Interviewer: The binder covers a loop and the neighbouring helices of a TetR family transcriptional regulator from the Sinorhizobium/Ensifer group.

The target is: MLRHYEQANTILPDGIKLLDEVFTEILTDKGLPRDCEAAARIATALFSIYLSGVRERDRLRQMVEVG

The starting minibinder, 81 residues long, is: SSKVIVARIRIRGESFSLVFDEETIPLMPRIVRLLFLRFGIRPVLEPPEGLSEESARRFEEQIRRELEDVEDFEVDIEIVQ

Co-folded model of the target and the binder:
């Protein structure tokens, strides 16, 4: 099965706000600075889960923390 | 009518379009840093001064400078109405 070129991942202003808010909340709860390795791992997971289609704050946060 | 900044970033085979309205422009450095953490890159970025072509160009130049050694990278930041 041939796969066509995939389109760019688009993040609209509401998604911008959501990502920043969830990331900030997780770091605050864990007492982590934004520039540490643990924060980088959280950012990677958060961004990947968001791009997979998860758009609700509580579910997004749950999947980042459990995963 | 409301203007937006659209940052189109392609890096290591992945493409992203980040759309910022007036309320979210202050988050531009934070969200771009979040994106690049996926790729192990920690750019030092200053926020755009506002919704102007000059501010968009300056932010784009910052990104280009921070990623000048990265292969398979493109950036284009523009104002859209």
């Amino acid at each position: 099965m041939l796969r066509h070129y995939e389109q760019a991942n688009t993040i609209l202003p509401d998604g911008i706000k959501l990502l920043d808010e969830v990331f900030t909340e997780i770091l605050t709860d864990k007492g982590l600075p934004r520039d540490c390795e643990a924060a980088a791992r959280i950012a990677t997971a958060l961004f990947s889960i968001y791009l997979s289609g998860v758009r609700e704050r509580d579910r997004l946060r749950q999947m980042v923390e459990v995963g | 009518s409301s203007k937006v900044i659209v940052a189109r970033i392609r890096i290591r085979g992945e493409s992203f379009s980040l759309v910022f309205d007036e309320e979210t422009i202050p988050l531009m450095p934070r969200i771009v840093r979040l994106l690049f953490l996926r790729f192990g890159i920690r750019p030092v970025l200053e926020p755009p001064e506002g919704l102007s072509e000059e501010s968009a160009r300056r932010f784009e130049e910052q990104i280009r400078r921070e990623l000048e050694d990265v292969e398979d990278f493109e950036v284009d930041i523009e104002i859209v109405q």

How do they meet?

Designer: The binder's second strand pairs with the backbone of target N9 and I11. Its first helix covers a hydrophobic patch formed by target I16, F23, A43 and F47, with salt bridges to target K17 and D20 alongside. All structures and binding outcomes here are computed, not measured.

Interviewer: Imagine the binder with the swaps V19→I + L37→A. How does its affinity compare?

Designer: Predicted affinity is comparable, so neither swap is kept. On the strand, isoleucine retains the backbone bond to target I11 and adds contact with T10. On the helix, alanine loses target A43 but gains a backbone hydrogen bond to T44.

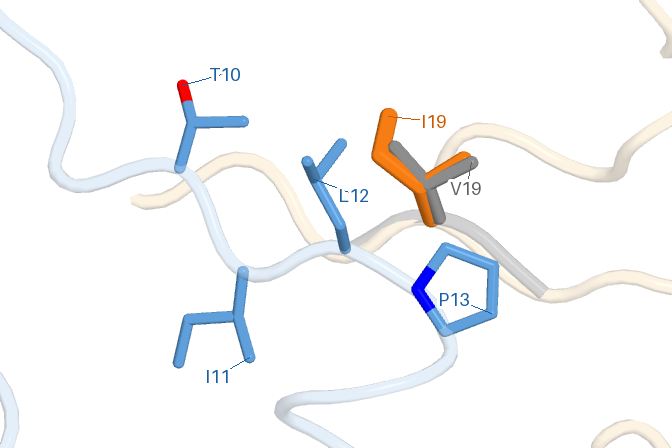
V19→I beside target T10, I11, L12 and P13, with the old side chain gray, the new one orange and target residues blue. The close-ups each come from a single predicted structure, whose polar contacts are dashed; only those that persist from model to model count as bonds in the text.

Interviewer: What happens to binding with V19→L?

Designer: It is expected to stay put. Leucine lies against target L12 and P13 as valine does, and the backbone pairing survives.

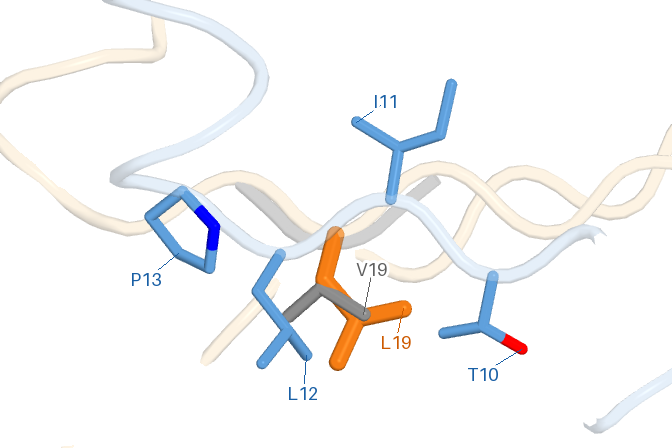
V19→L beside target T10, I11, L12 and P13.

Interviewer: Does S17→G + R30→E strengthen the hold?

Designer: No, modelled binding gets weaker. Glycine keeps the strand's backbone bonds but loses target T10. On the helix, glutamate trades arginine's bonds to target D20 and T24 for a salt bridge to target R34. Either that trade or a floppier strand could be responsible.

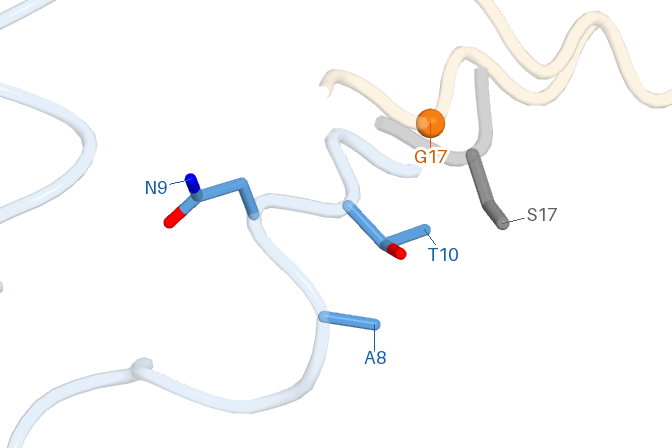
S17→G beside target A8, N9 and T10.

Interviewer: Is I31→D + L37→A an improvement?

Designer: No, it is predicted to be a large step backward. Aspartate puts a negative charge against target I16 and near target D20, while binder R30 loses its bond to target T24. An earlier mutant tolerates L37→A, so I suspect the aspartate, which is costly to bury and faces a like charge.

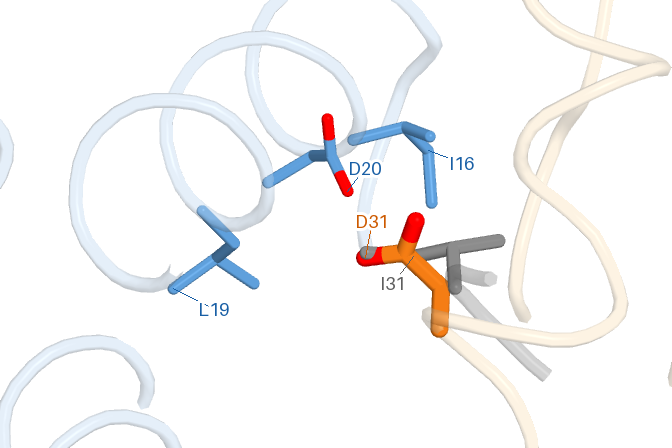
I31→D beside target I16, L19 and D20.

Interviewer: How does S15→E stack up against the best design so far, still the starting one?

Designer: Roughly level in the prediction. This loop residue shifts from target A8 to Y5 and keeps part of its hydrogen bonding to target N9.

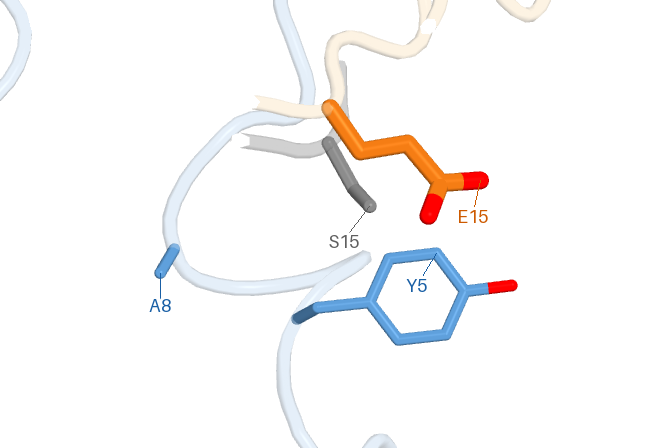
S15→E beside target Y5 and A8.

Interviewer: Suppose only L18→R + L34→M differ. How does affinity compare?

Designer: Computed affinity is far lower. Originally, binder L18 on the strand touches target I11, and binder L34 on the helix meets target F23, A43 and F47. The mutant cannot be placed reliably, so its contacts offer no explanation. A charge beside target I11 is a plausible problem, but this pair cannot separate the swaps.

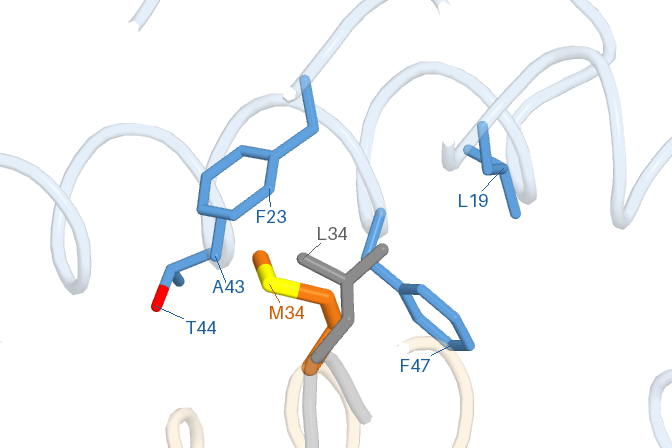
L34→M laid onto the earlier design's pose, beside target L19, F23, A43, T44 and F47.

Interviewer: What does S15→F do to binding?

Designer: The prediction hardly moves. The ring touches target E6 in place of A8, and a backbone bond to target N9 remains. This loop position seems to accept very different side chains.

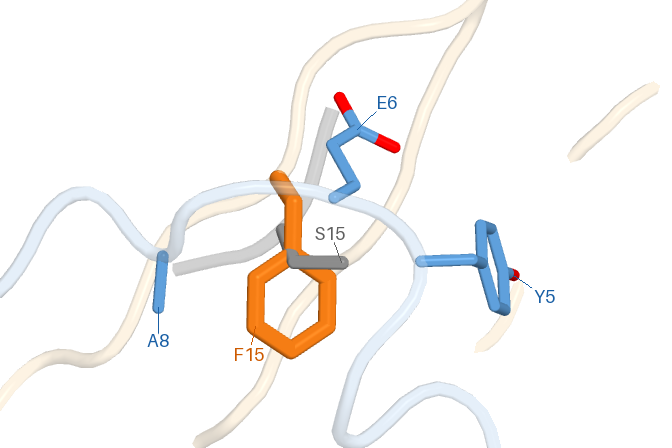
S15→F beside target Y5, E6 and A8.

Interviewer: Does I31→L tighten the grip?

Designer: No, modelled binding stays about where it is. Leucine preserves the hydrophobic contact with target I16, apparently an adequate substitute, although binder F16 loses touch with target N9.

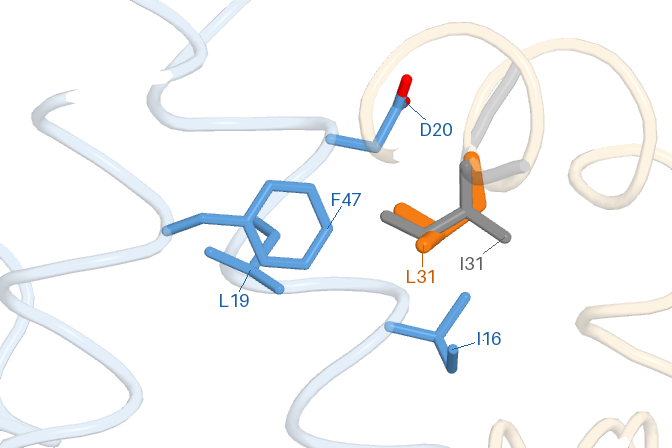
I31→L beside target I16, L19, D20 and F47.

Interviewer: Does D21→E improve on the best design so far?

Designer: No, it is predicted to be on par. In the loop between strand and helix, the longer acid still meets target P13. Binder L18 gains target I16, while binder T24 loses target P13 and I16, and binder F16 loses target N9.

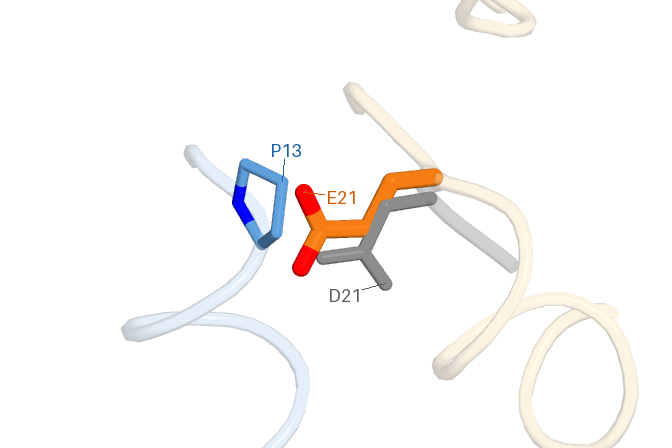
D21→E beside target P13.

Interviewer: And where does D21→Y stand?

Designer: Behind, in predicted binding. Tyrosine also meets target P13, and the surrounding changes match those with glutamate, so contacts don't explain the difference. The loop may simply prefer an acid to a bulky ring.

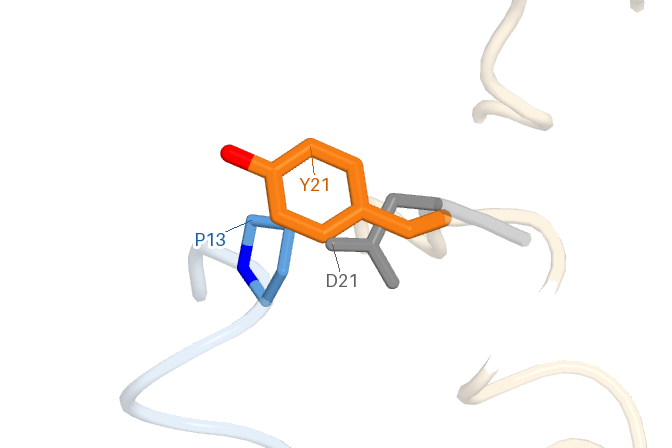
D21→Y beside target P13.

Interviewer: Picture a mutant with R30→L + I31→Q. How does its affinity compare?

Designer: It is predicted to be far lower. Leucine reaches target F23 but gives up the bonds to target D20 and T24, while glutamine sets a polar group against target I16. Binder T24 and R38 also lose contacts, and a new salt bridge from binder R42 to target E37 apparently cannot compensate. Either swap could do the damage.

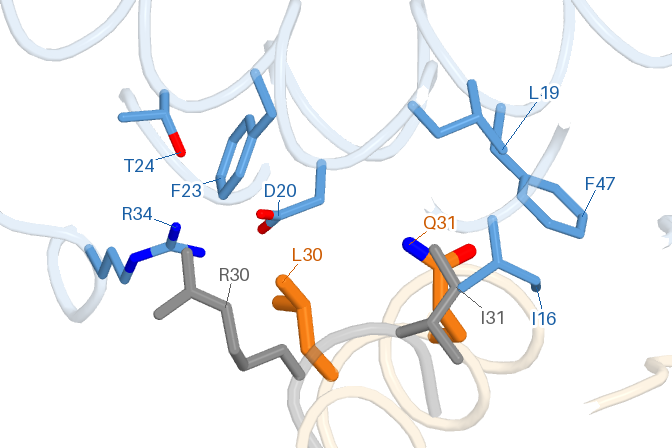
R30→L + I31→Q beside target I16, D20, F23, T24 and R34.

Interviewer: What happens with V19→F?

Designer: Computed binding holds steady, so the starting design stays. The ring picks up target T10 as binder S17 lets go of it. Every hydrophobic replacement here keeps the backbone bond to target I11, which may matter more than side-chain size.

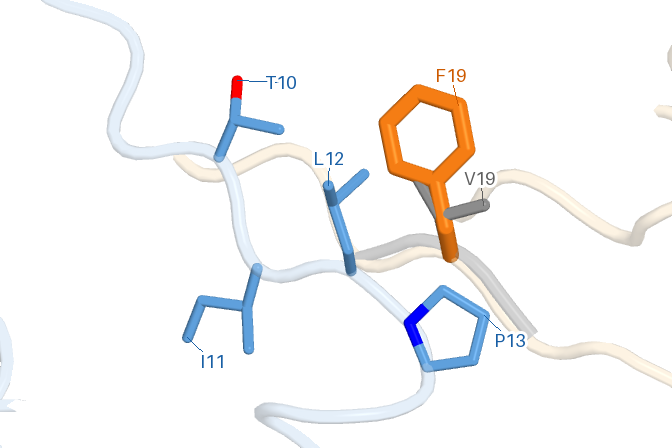
V19→F beside target T10, I11, L12 and P13.

Interviewer: Does S15→P + L34→M strengthen the hold?

Designer: Yes, predicted binding strengthens, and both swaps carry forward. Proline loses target A8 but keeps a backbone bond to N9. Methionine retains target F23, A43 and F47 and also reaches L46, perhaps because it is longer and more flexible. Binder L18, I31 and L37 gain target I16, F47 and D35, respectively. Neither swap can take the credit from this mutant alone.

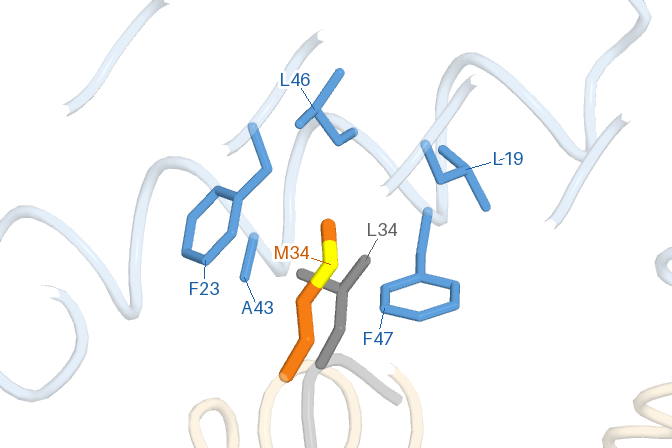
L34→M beside target L19, F23, A43, L46 and F47.

Interviewer: Is R8→F + P15→S an improvement on that design?

Designer: No, it is modelled as on par, and neither swap is kept. Binder position 8, on the first strand, makes no lasting target contact with either side chain. Serine bonds to target N9 through the backbone, as proline does.

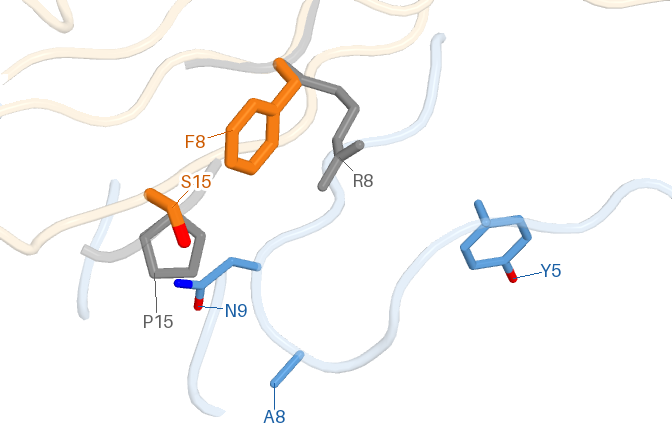
R8→F + P15→S, shown with target Y5, A8 and N9.

Interviewer: How does L18→M stack up?

Designer: Roughly level in predicted binding, so leucine stays. Methionine covers the same target I11 and I16, and binder I31 gains target L19. A hydrophobic chain seems sufficient here. With L34→M now part of an improved design, arginine looks the likelier culprit in L18→R + L34→M.

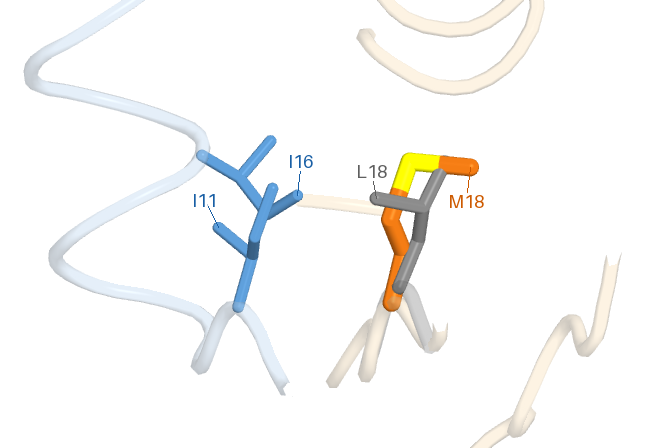
L18→M beside target I11 and I16.

Interviewer: Imagine P15→S by itself. How does affinity compare?

Designer: Expected affinity is roughly unchanged, even though serine only grazes target N9. Proline stays, but this mutant differs from the start only by L34→M, which points to methionine as the source of the earlier gain.

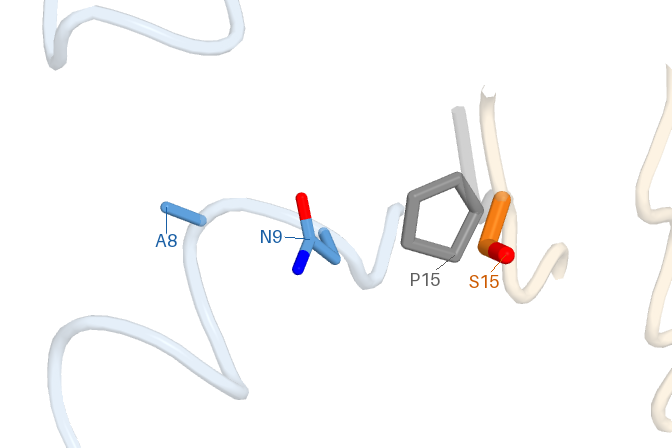
P15→S beside target A8 and N9.

Interviewer: What happens to binding with F16→I?

Designer: It is predicted to go up, and the swap is kept. Phenylalanine at this strand position touches target L51, whereas isoleucine touches both target L51 and I11. Its beta-branched shape suits a strand and may fit better between those hydrophobic side chains.

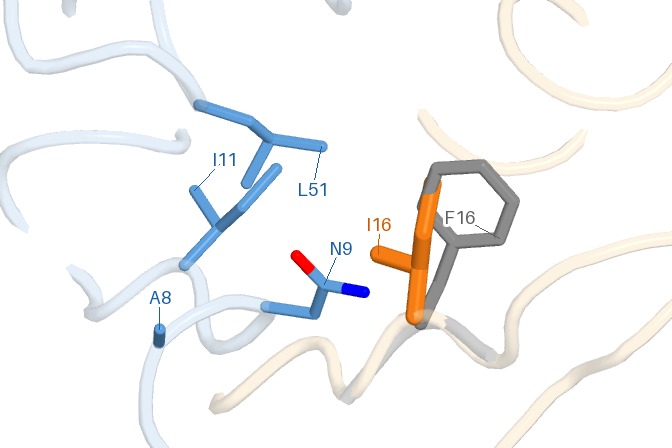
F16→I beside target A8, N9, I11 and L51.

Interviewer: Does L35→F strengthen binding?

Designer: No, the prediction stays about the same, so leucine remains. Either helix residue rests against target F47. Binder I16 shifts from target L51 to F47, which looks like an even exchange.

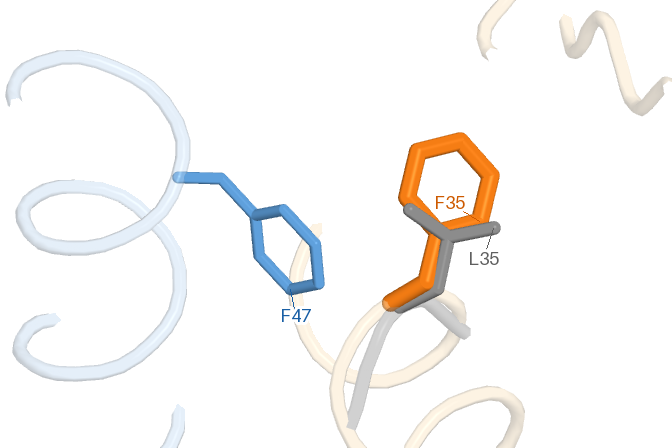
L35→F beside target F47.

Interviewer: Which design comes out best overall?

Designer: The one carrying S15→P + F16→I + L34→M. It is predicted to bind better than the start, with a confidently modelled interface.

Its sequence is: SSKVIVARIRIRGEPISLVFDEETIPLMPRIVRMLFLRFGIRPVLEPPEGLSEESARRFEEQIRRELEDVEDFEVDIEIVQ

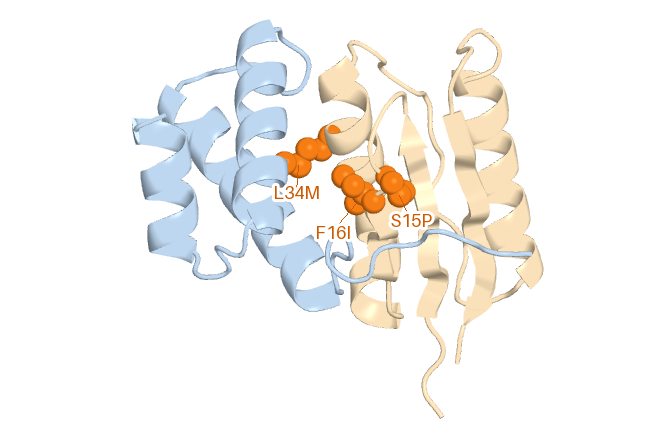
The whole final complex, with the target pale blue, the binder pale orange and the side chains changed by S15→P + F16→I + L34→M as orange spheres.

Interviewer: What does this target want from a binder?

Designer: The predictions favor a strand that pairs with target N9 and I11 through the backbone of binder positions 17 and 19, supported by well-fitted hydrophobic side chains. That means isoleucine at binder 16 against target I11 and L51, and leucine or methionine at binder 18 against target I11 and I16. On the helix, they favor isoleucine or leucine at binder 31, and methionine at binder 34 reaching among target F23, A43, L46 and F47.

Around that core, the best design keeps salt bridges from binder E23 to target K17 and from binder R30 to target D20. Binder positions 15, 19 and 35 tolerate the replacements tried, with no clear gain of their own. The predictions argue against tyrosine at binder 21. They also suggest avoiding a charge at binder 18, a polar or acidic residue at 31, glycine at 17 and the loss of R30, although those warnings all rest on paired swaps.